# Substitutions in a minibinder against a GW dipeptide domain

Target, a GW dipeptide domain-containing protein from Lactobacillaceae: FMRAIPRFLAPSILKSSQRGKFAPEPKKEVLPDFAKVTHSDYKTVYRTISRDTDIFSAPAGTDGAKKIGNTSSLKLKNTTVTLTQVLSNGRTYVRISQSGKTIGFIDIAATVQTLGIKSSKSLTWWAVITKAGDLRQNVTQTAHTSTASLKSKNVTIKQRVVLTDGSTWLLCSQNNKVIGWVNQSSFNKTIS

Starting binder: MKSSIANITQEEQKAITKKFKELTKGLPWKEVEKVFNVFFKDFSPEDRKTIKLAIKEEWEAEQ

Modelled complex:
């Protein structure tokens, strides 16, 4: 792997302007400023789209960039990032793909790091939810509802996962019905 | 001895589960239930309901 500057995923590191002298276009409030790519990183990373944003053929504001769609059209929000580009205007764009197909460039700010499963095991456990917390339907996505209505209630636990951020989640059921993933911190006992 | 899901330690739960599985290995569910009623008699009805559901799921997965 060529060390193509993995540290340049921090946009503030590239503060120097790469824009040459231009006569500025009149401000229209609806168009991106002119921008140049100041750094490219080809390391594969995984990011999850966290809000809808426009998709471009190249980073917005760069020469030849065109809007080619919007991420609202994508059923799946997990993406593979194949290229990260830092721009002279301080923005960072990522080239996203799904199922091996390149989709286009989106602003990295519309994404979060995809959580992965570090370890998983099936188990049989019985516990009481003692503290309200997050209830996730997909363990690797931070979208959640609350366990407040489950406080002080018994659950059975079918699976334990540890995510790449170090958090531990338990797949819980009640009355033969899976209710979702509850963080280990919602229990008065911990797996140690 | 006090027995409740809220107060049982992880180590105690593992030991109890291991012993119960050894006592009930290879039994049909009806016989597992009979052992369950004696083995977990000191838990409340609500706790036994929760524990029994967990045990039945594991038993079914092993069939």
């Amino acid at each position: 792997f060529m060390r193509a500057i993995p540290r340049f995923l921090a946009p503030s590191i590239l503060k120097s302007s790469q824009r040459g002298k231009f006569a500025p276009e009149p401000k229209k409030e609806v168009l991106p400023d002119f921008a140049k790519v100041t750094h490219s990183d080809y390391k594969t990373v995984y990011r999850t789209i966290s809000r809808d944003t426009d998709i471009f053929s190249a980073p917005a504001g760069t020469d030849g960039a065109k809007k080619i769609g919007n991420t609202s059209s994508l059923k799946l929000k997990n993406t593979t990032v194949t290229l990260t580009q830092v721009l002279s205007n301080g923005r960072t764009y990522v080239r996203i793909s799904q199922s091996g197909k390149t989709i286009g460039f989106i602003d990295i700010a519309a994404t979060v790091q995809t959580l992965g499963i570090k370890s998983s095991k099936s188990l049989t456990w019985w516990a009481v939810i003692t503290k309200a917390g997050d209830l996730r339907q997909n363990v690797t996505q931070t979208a959640h509802t609350s366990t407040a209505s489950l406080k002080s209630k018994n659950v059975t636990i079918k699976q334990r996962v540890v995510l790449t951020d170090g958090s531990t989640w338990l797949l819980c059921s009640q009355n033969n019905k899976v209710i979702g993933w509850v963080n280990q911190s919602s229990f008065n006992k911990t797996i140690s | 001895m006090k027995s409740s899901i809220a107060n049982i330690t992880q180590e105690e739960q593992k030991a109890i589960t291991k012993k119960f599985k050894e006592l009930t290995k290879g039994l049909p569910w009806k016989e597992v239930e009979k052992v369950f009623n004696v083995f977990f008699k000191d838990f409340s009805p609500e706790d036994r309901k929760t524990i029994k559901l967990a045990i039945k799921e594991e038993w079914e997965a092993e069939q």

The site comprised the target's W125–V128 strand, strand residues around N154–K158 and S173–Q174, and loops carrying T124, N175–N176 and K189–I191. The binder approached it mainly through its N-terminal loop, helix 1 and helix 3. Residues numbered up to 63 belong to the binder, and higher numbers to the target. All structures and binding effects described here were computed, not measured.

## The N-terminal segment and the tryptophan strand

With I8N and Q13N, the binder was predicted to bind more loosely than the starting design. Loop residue I8 had rested against the target's W126, and Q13 in helix 1 against both W125 and W126. The variant could not be placed reliably. Asparagine is more polar than isoleucine and shorter than glutamine, so it may have covered the indole rings less well.

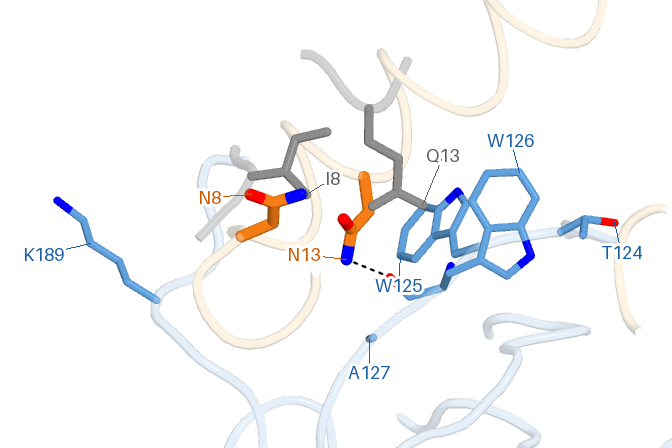
I8N and Q13N near target W125 and W126, with old side chains in gray, new ones in orange and target residues in blue. The close-ups each come from a single predicted structure, whose polar contacts are dashed; some don't hold up in repeat predictions, and the text doesn't count them.

When I5K and E58N were introduced into the starting design, predicted binding declined. Loop residue I5 had lain across the target's W126, A127 and V128, while E58 in helix 3 only grazed T124. The new arrangement was uncertain, but a charged lysine plausibly suited that nonpolar patch poorly.

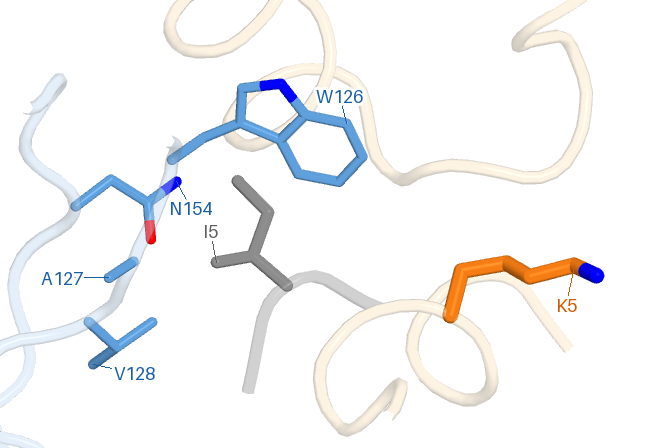
I5K, laid onto the earlier design's pose, near target W126, A127 and V128.

## Helix 3 at N154

I8V with D47L made for a worse predicted binder, with no dependable placement. Valine shortened the side chain that had met the target's W126. In helix 3, D47 had formed a hydrogen bond with N154, which a leucine side chain cannot do.

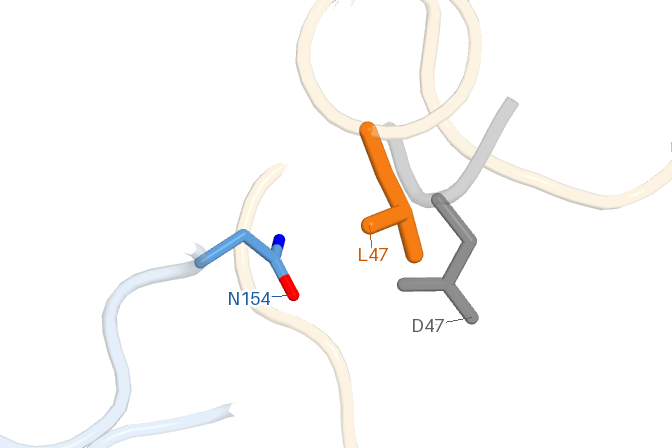
D47L beside target N154.

A design carrying D47I and I55L underperformed the starting design in the predictions, and its position was also unresolved. I55, further along helix 3, had only brushed the target's T124. Both nonpolar replacements of D47 had now accompanied losses, suggesting that N154 preferred a polar partner.

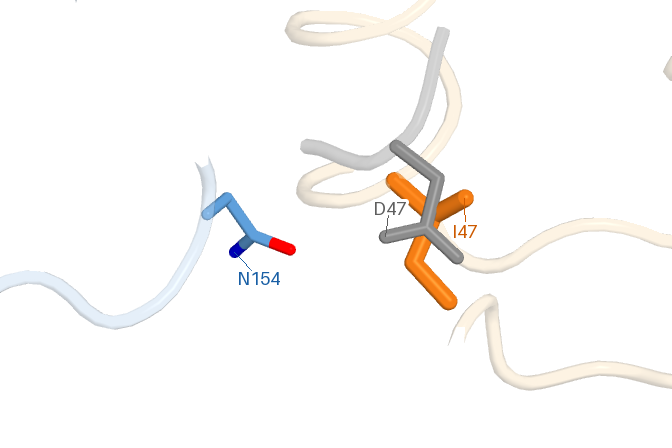
D47I beside target N154.

## Helix 1 at T124–W126

With I16L and T17L in helix 1, the binder was predicted to bind far more tightly. Both original residues had made only marginal contact with the target's W126. L16 had no persistent contact, whereas L17 settled against T124, W125 and W126. A longer nonpolar side chain covering the aromatic surface was the likeliest explanation, although I16L may have contributed indirectly. This became the best design so far, and both substitutions were carried forward.

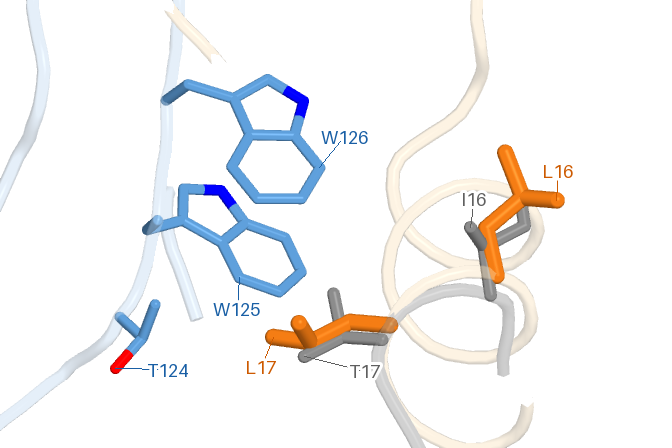
I16L and T17L near target T124, W125 and W126.

When L17T and T50L were introduced into that design, predicted binding fell sharply and no reliable complex emerged. The reversion removed the leucine covering the target's T124–W126. T50L, in helix 3, removed a hydroxyl from a residue that had touched and hydrogen-bonded to N154. Either change could have been responsible.

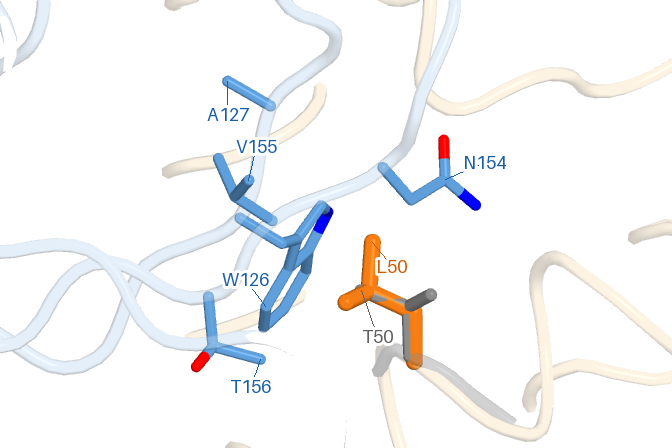
T50L, laid onto the earlier design's pose, near target N154, V155 and T156.

## Helix 3 between the tryptophans and T156

K14R with A54M made for a much worse predicted binder. In helix 1, arginine kept the lysine's contact with the target's W125. In helix 3, A54 had touched T156, and methionine also reached W125 and W126. Although Q10 gained a backbone hydrogen bond to S192, Q13 lost its bond to the W126 backbone, L17 left T124 and E57 no longer lay against K158. The larger residue at 54 may have displaced its neighbors.

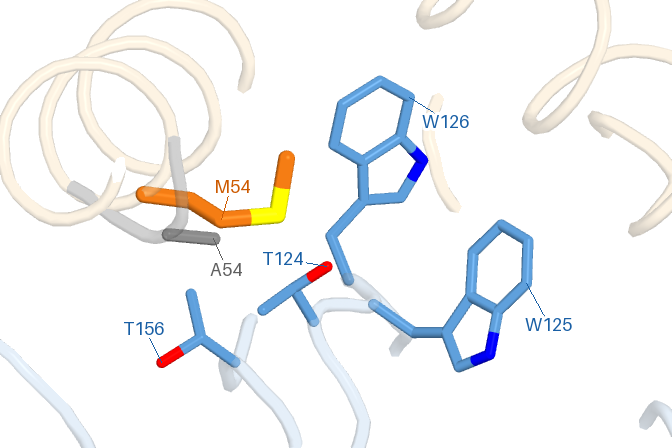
A54M near target W125, W126 and T156.

A design with Q13M and A54F fell well short of the best design so far in the predictions, and its placement was uncertain. Q13 had by then been hydrogen-bonding to the target's W126, including its backbone, a role methionine could not readily fill. Phenylalanine may also have been too bulky for the space beside T156.

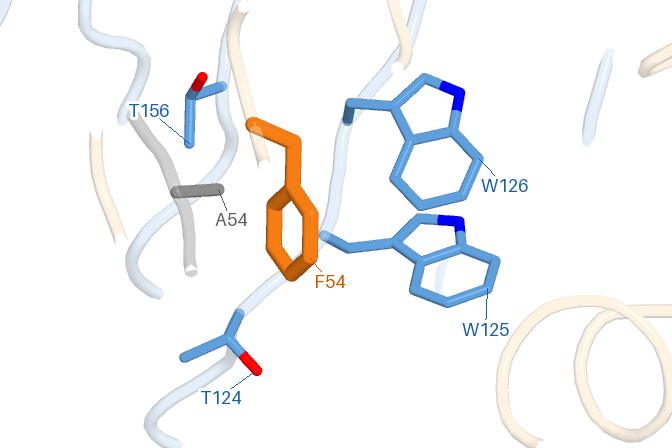
A54F near target W125, W126 and T156.

With A54L and E57A, the binder was predicted to bind more loosely. L54 extended beyond T156 to the target's T124–W126 and K158, and the binder's I8 and F40 gained contact with W126. However, shortening E57 in helix 3 removed a salt bridge and most contact with K158, and Q13 lost a hydrogen bond to W126. The added nonpolar contact apparently did not compensate.

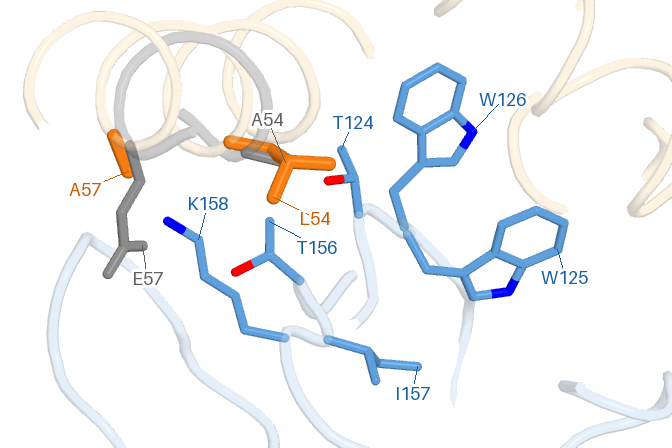
A54L and E57A near target W126, T156 and K158.

## Contacts around W126 and N154

When D47E and I51V were introduced into helix 3, predicted binding declined. V51 kept the isoleucine's contact with the target's W126, but the longer E47 gave up the hydrogen bond to N154 and scarcely reached that residue. T50 also lost its bond to N154, Q13 lost one to W126, and L17 left W125, despite new contacts from I5, Q10 and T50. Side-chain length therefore seemed to matter at position 47, even with the charge preserved.

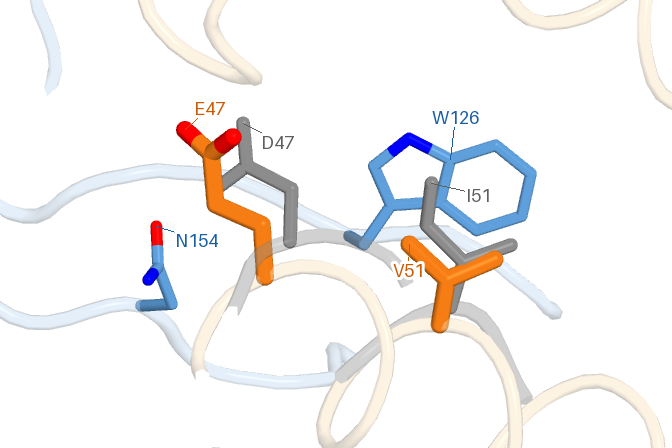
D47E and I51V near target W126 and N154.

I5V with E46Y made for a worse predicted binder. V5 retained the contacts with the target's W126–V128 and added N154. In helix 3, Y46 lay against N154 and hydrogen-bonded to its backbone, where glutamate had been peripheral. These gains did not explain the result, although Q13 did lose its bond to the W126 backbone.

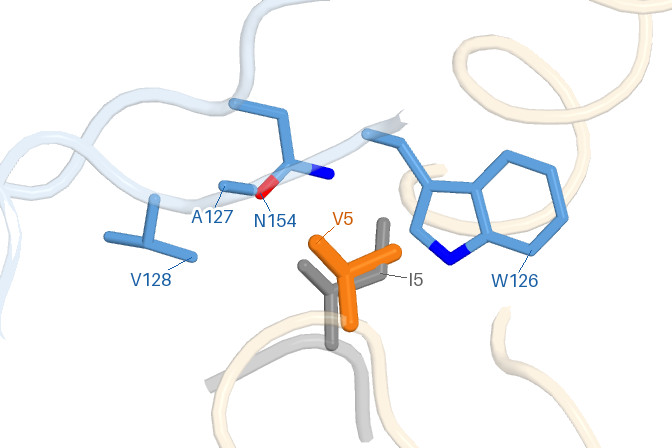
I5V near target W126, A127, V128 and N154.

A design with I5L and E57K was predicted to perform far below the best design so far, and could not be positioned with confidence. Leucine altered the branching of the residue on the target's W126–V128. E57K replaced the salt-bridge partner of K158 with a positive charge, which may have repelled it.

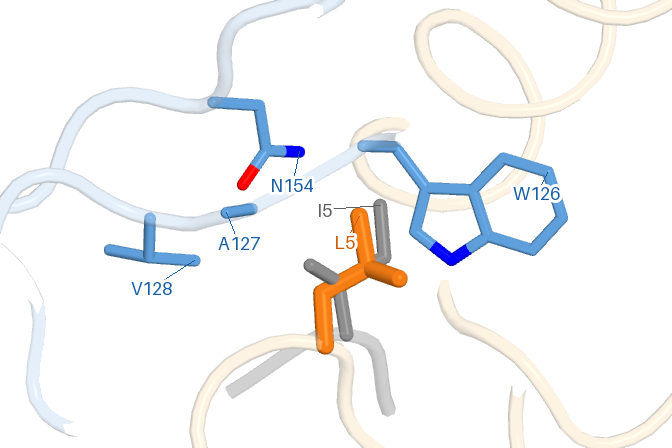
I5L near target W126, A127 and V128.

With I5V and A54R, the binder was predicted to bind far more loosely, again without a trustworthy complex. V5 had earlier kept its contacts with the target's W126–V128, so suspicion fell mainly on the long, charged arginine replacing alanine beside T156. Every enlargement at position 54 had accompanied a loss, though none was tested alone.

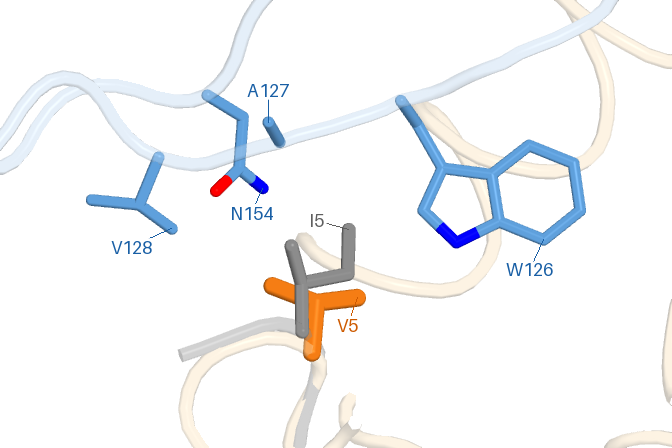
I5V, laid onto the earlier design's pose, near target W126, A127 and V128.

## Helix 3 at the N175–N176 loop

When S3K and L53Q were introduced, predicted binding improved. Position 3, in the N-terminal loop, had no lasting target contact in either form. L53 in helix 3 had simply rested on the target's N175, whereas Q53 touched T156 and N176 and hydrogen-bonded to T156 and the backbone of N175 and N176. An amide, able to donate and accept hydrogen bonds, probably suited this polar region better. T50 gained contact with V155 and A54 with W126, while the E57–K158 salt bridge disappeared, suggesting it was dispensable. Both substitutions were carried forward in the new best design so far.

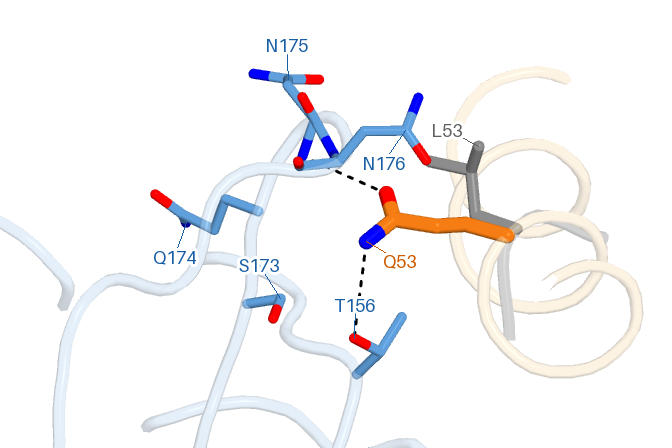
L53Q near target T156, N175 and N176.

## The edges at K189 and K158

A6L with T9K, both in the N-terminal loop, left predicted binding about the same. Alanine had only skimmed the target's V128 and K189, while L6 rested on V128 and formed a backbone hydrogen bond with K189. K9 lost the threonine's slight contact with K189. The effects may have been small or may have cancelled, and neither substitution was kept.

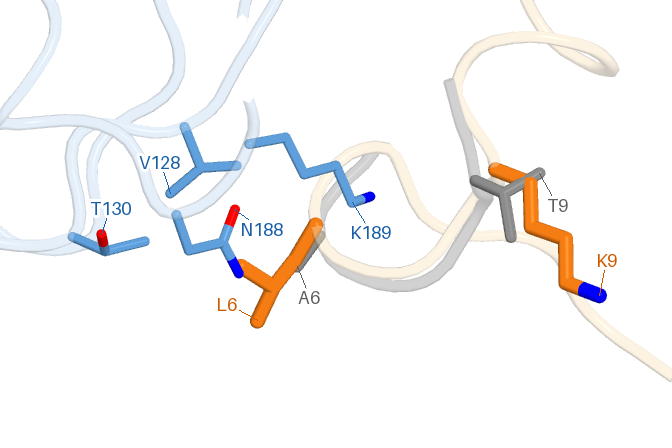
A6L and T9K near target V128 and K189.

A design with L17G and E57R greatly underperformed the best design so far in the predictions. Glycine, which also tends to destabilize helices, abandoned the leucine's contacts with the target's T124–W126. R57 kept contact with K158 and hydrogen-bonded to T124 and the L123 backbone, but put a like charge near K158. The N-terminal segment gained contacts with N188–T190, while Q10 left W125, Q13 lost a bond to W126 and Q53 lost its bond to T156. Lost packing and repulsion may both have contributed.

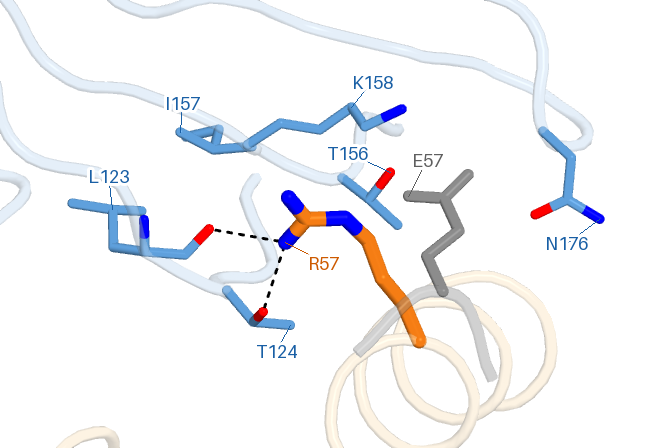
E57R near target L123, T124 and K158.

## The interface as a whole

The best design overall carried S3K, I16L, T17L and L53Q. It was predicted to bind far better than the starting design, and its interface was modelled with confidence.

Final binder: MKKSIANITQEEQKALLKKFKELTKGLPWKEVEKVFNVFFKDFSPEDRKTIKQAIKEEWEAEQ

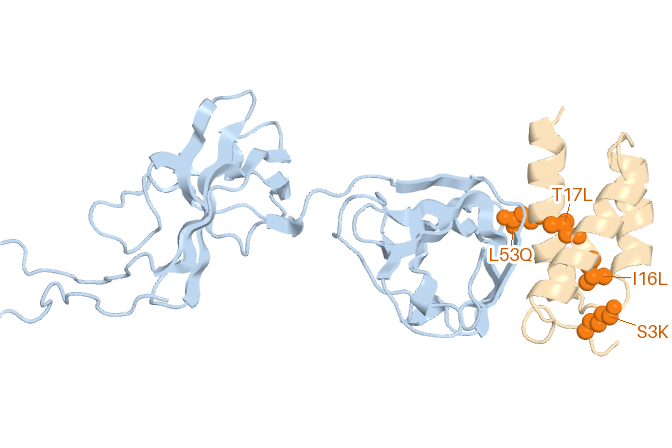
The final complex, with the target in pale blue, the binder in pale orange and side chains that differ from the start as orange spheres.

Because substitutions came in pairs, preferences at single positions remained inferences. The predictions favored nonpolar cover for the target's T124–V128 stretch, chiefly leucine at binder position 17, alongside the original isoleucines at 5 and 51. They also favored glutamine at 13, whose hydrogen bonding to W126 was reduced in several poorer designs.

Along helix 3, the predictions favored polar side chains of the right length: aspartate at 47 and threonine at 50 for the target's N154, and glutamine at 53 for T156 and the N175–N176 backbone. They disfavored anything larger than alanine at 54, a positive charge at 57 beside K158, and shrinking residue 17. Extra contacts did not by themselves bring better predicted binding, particularly when existing hydrogen bonds were lost.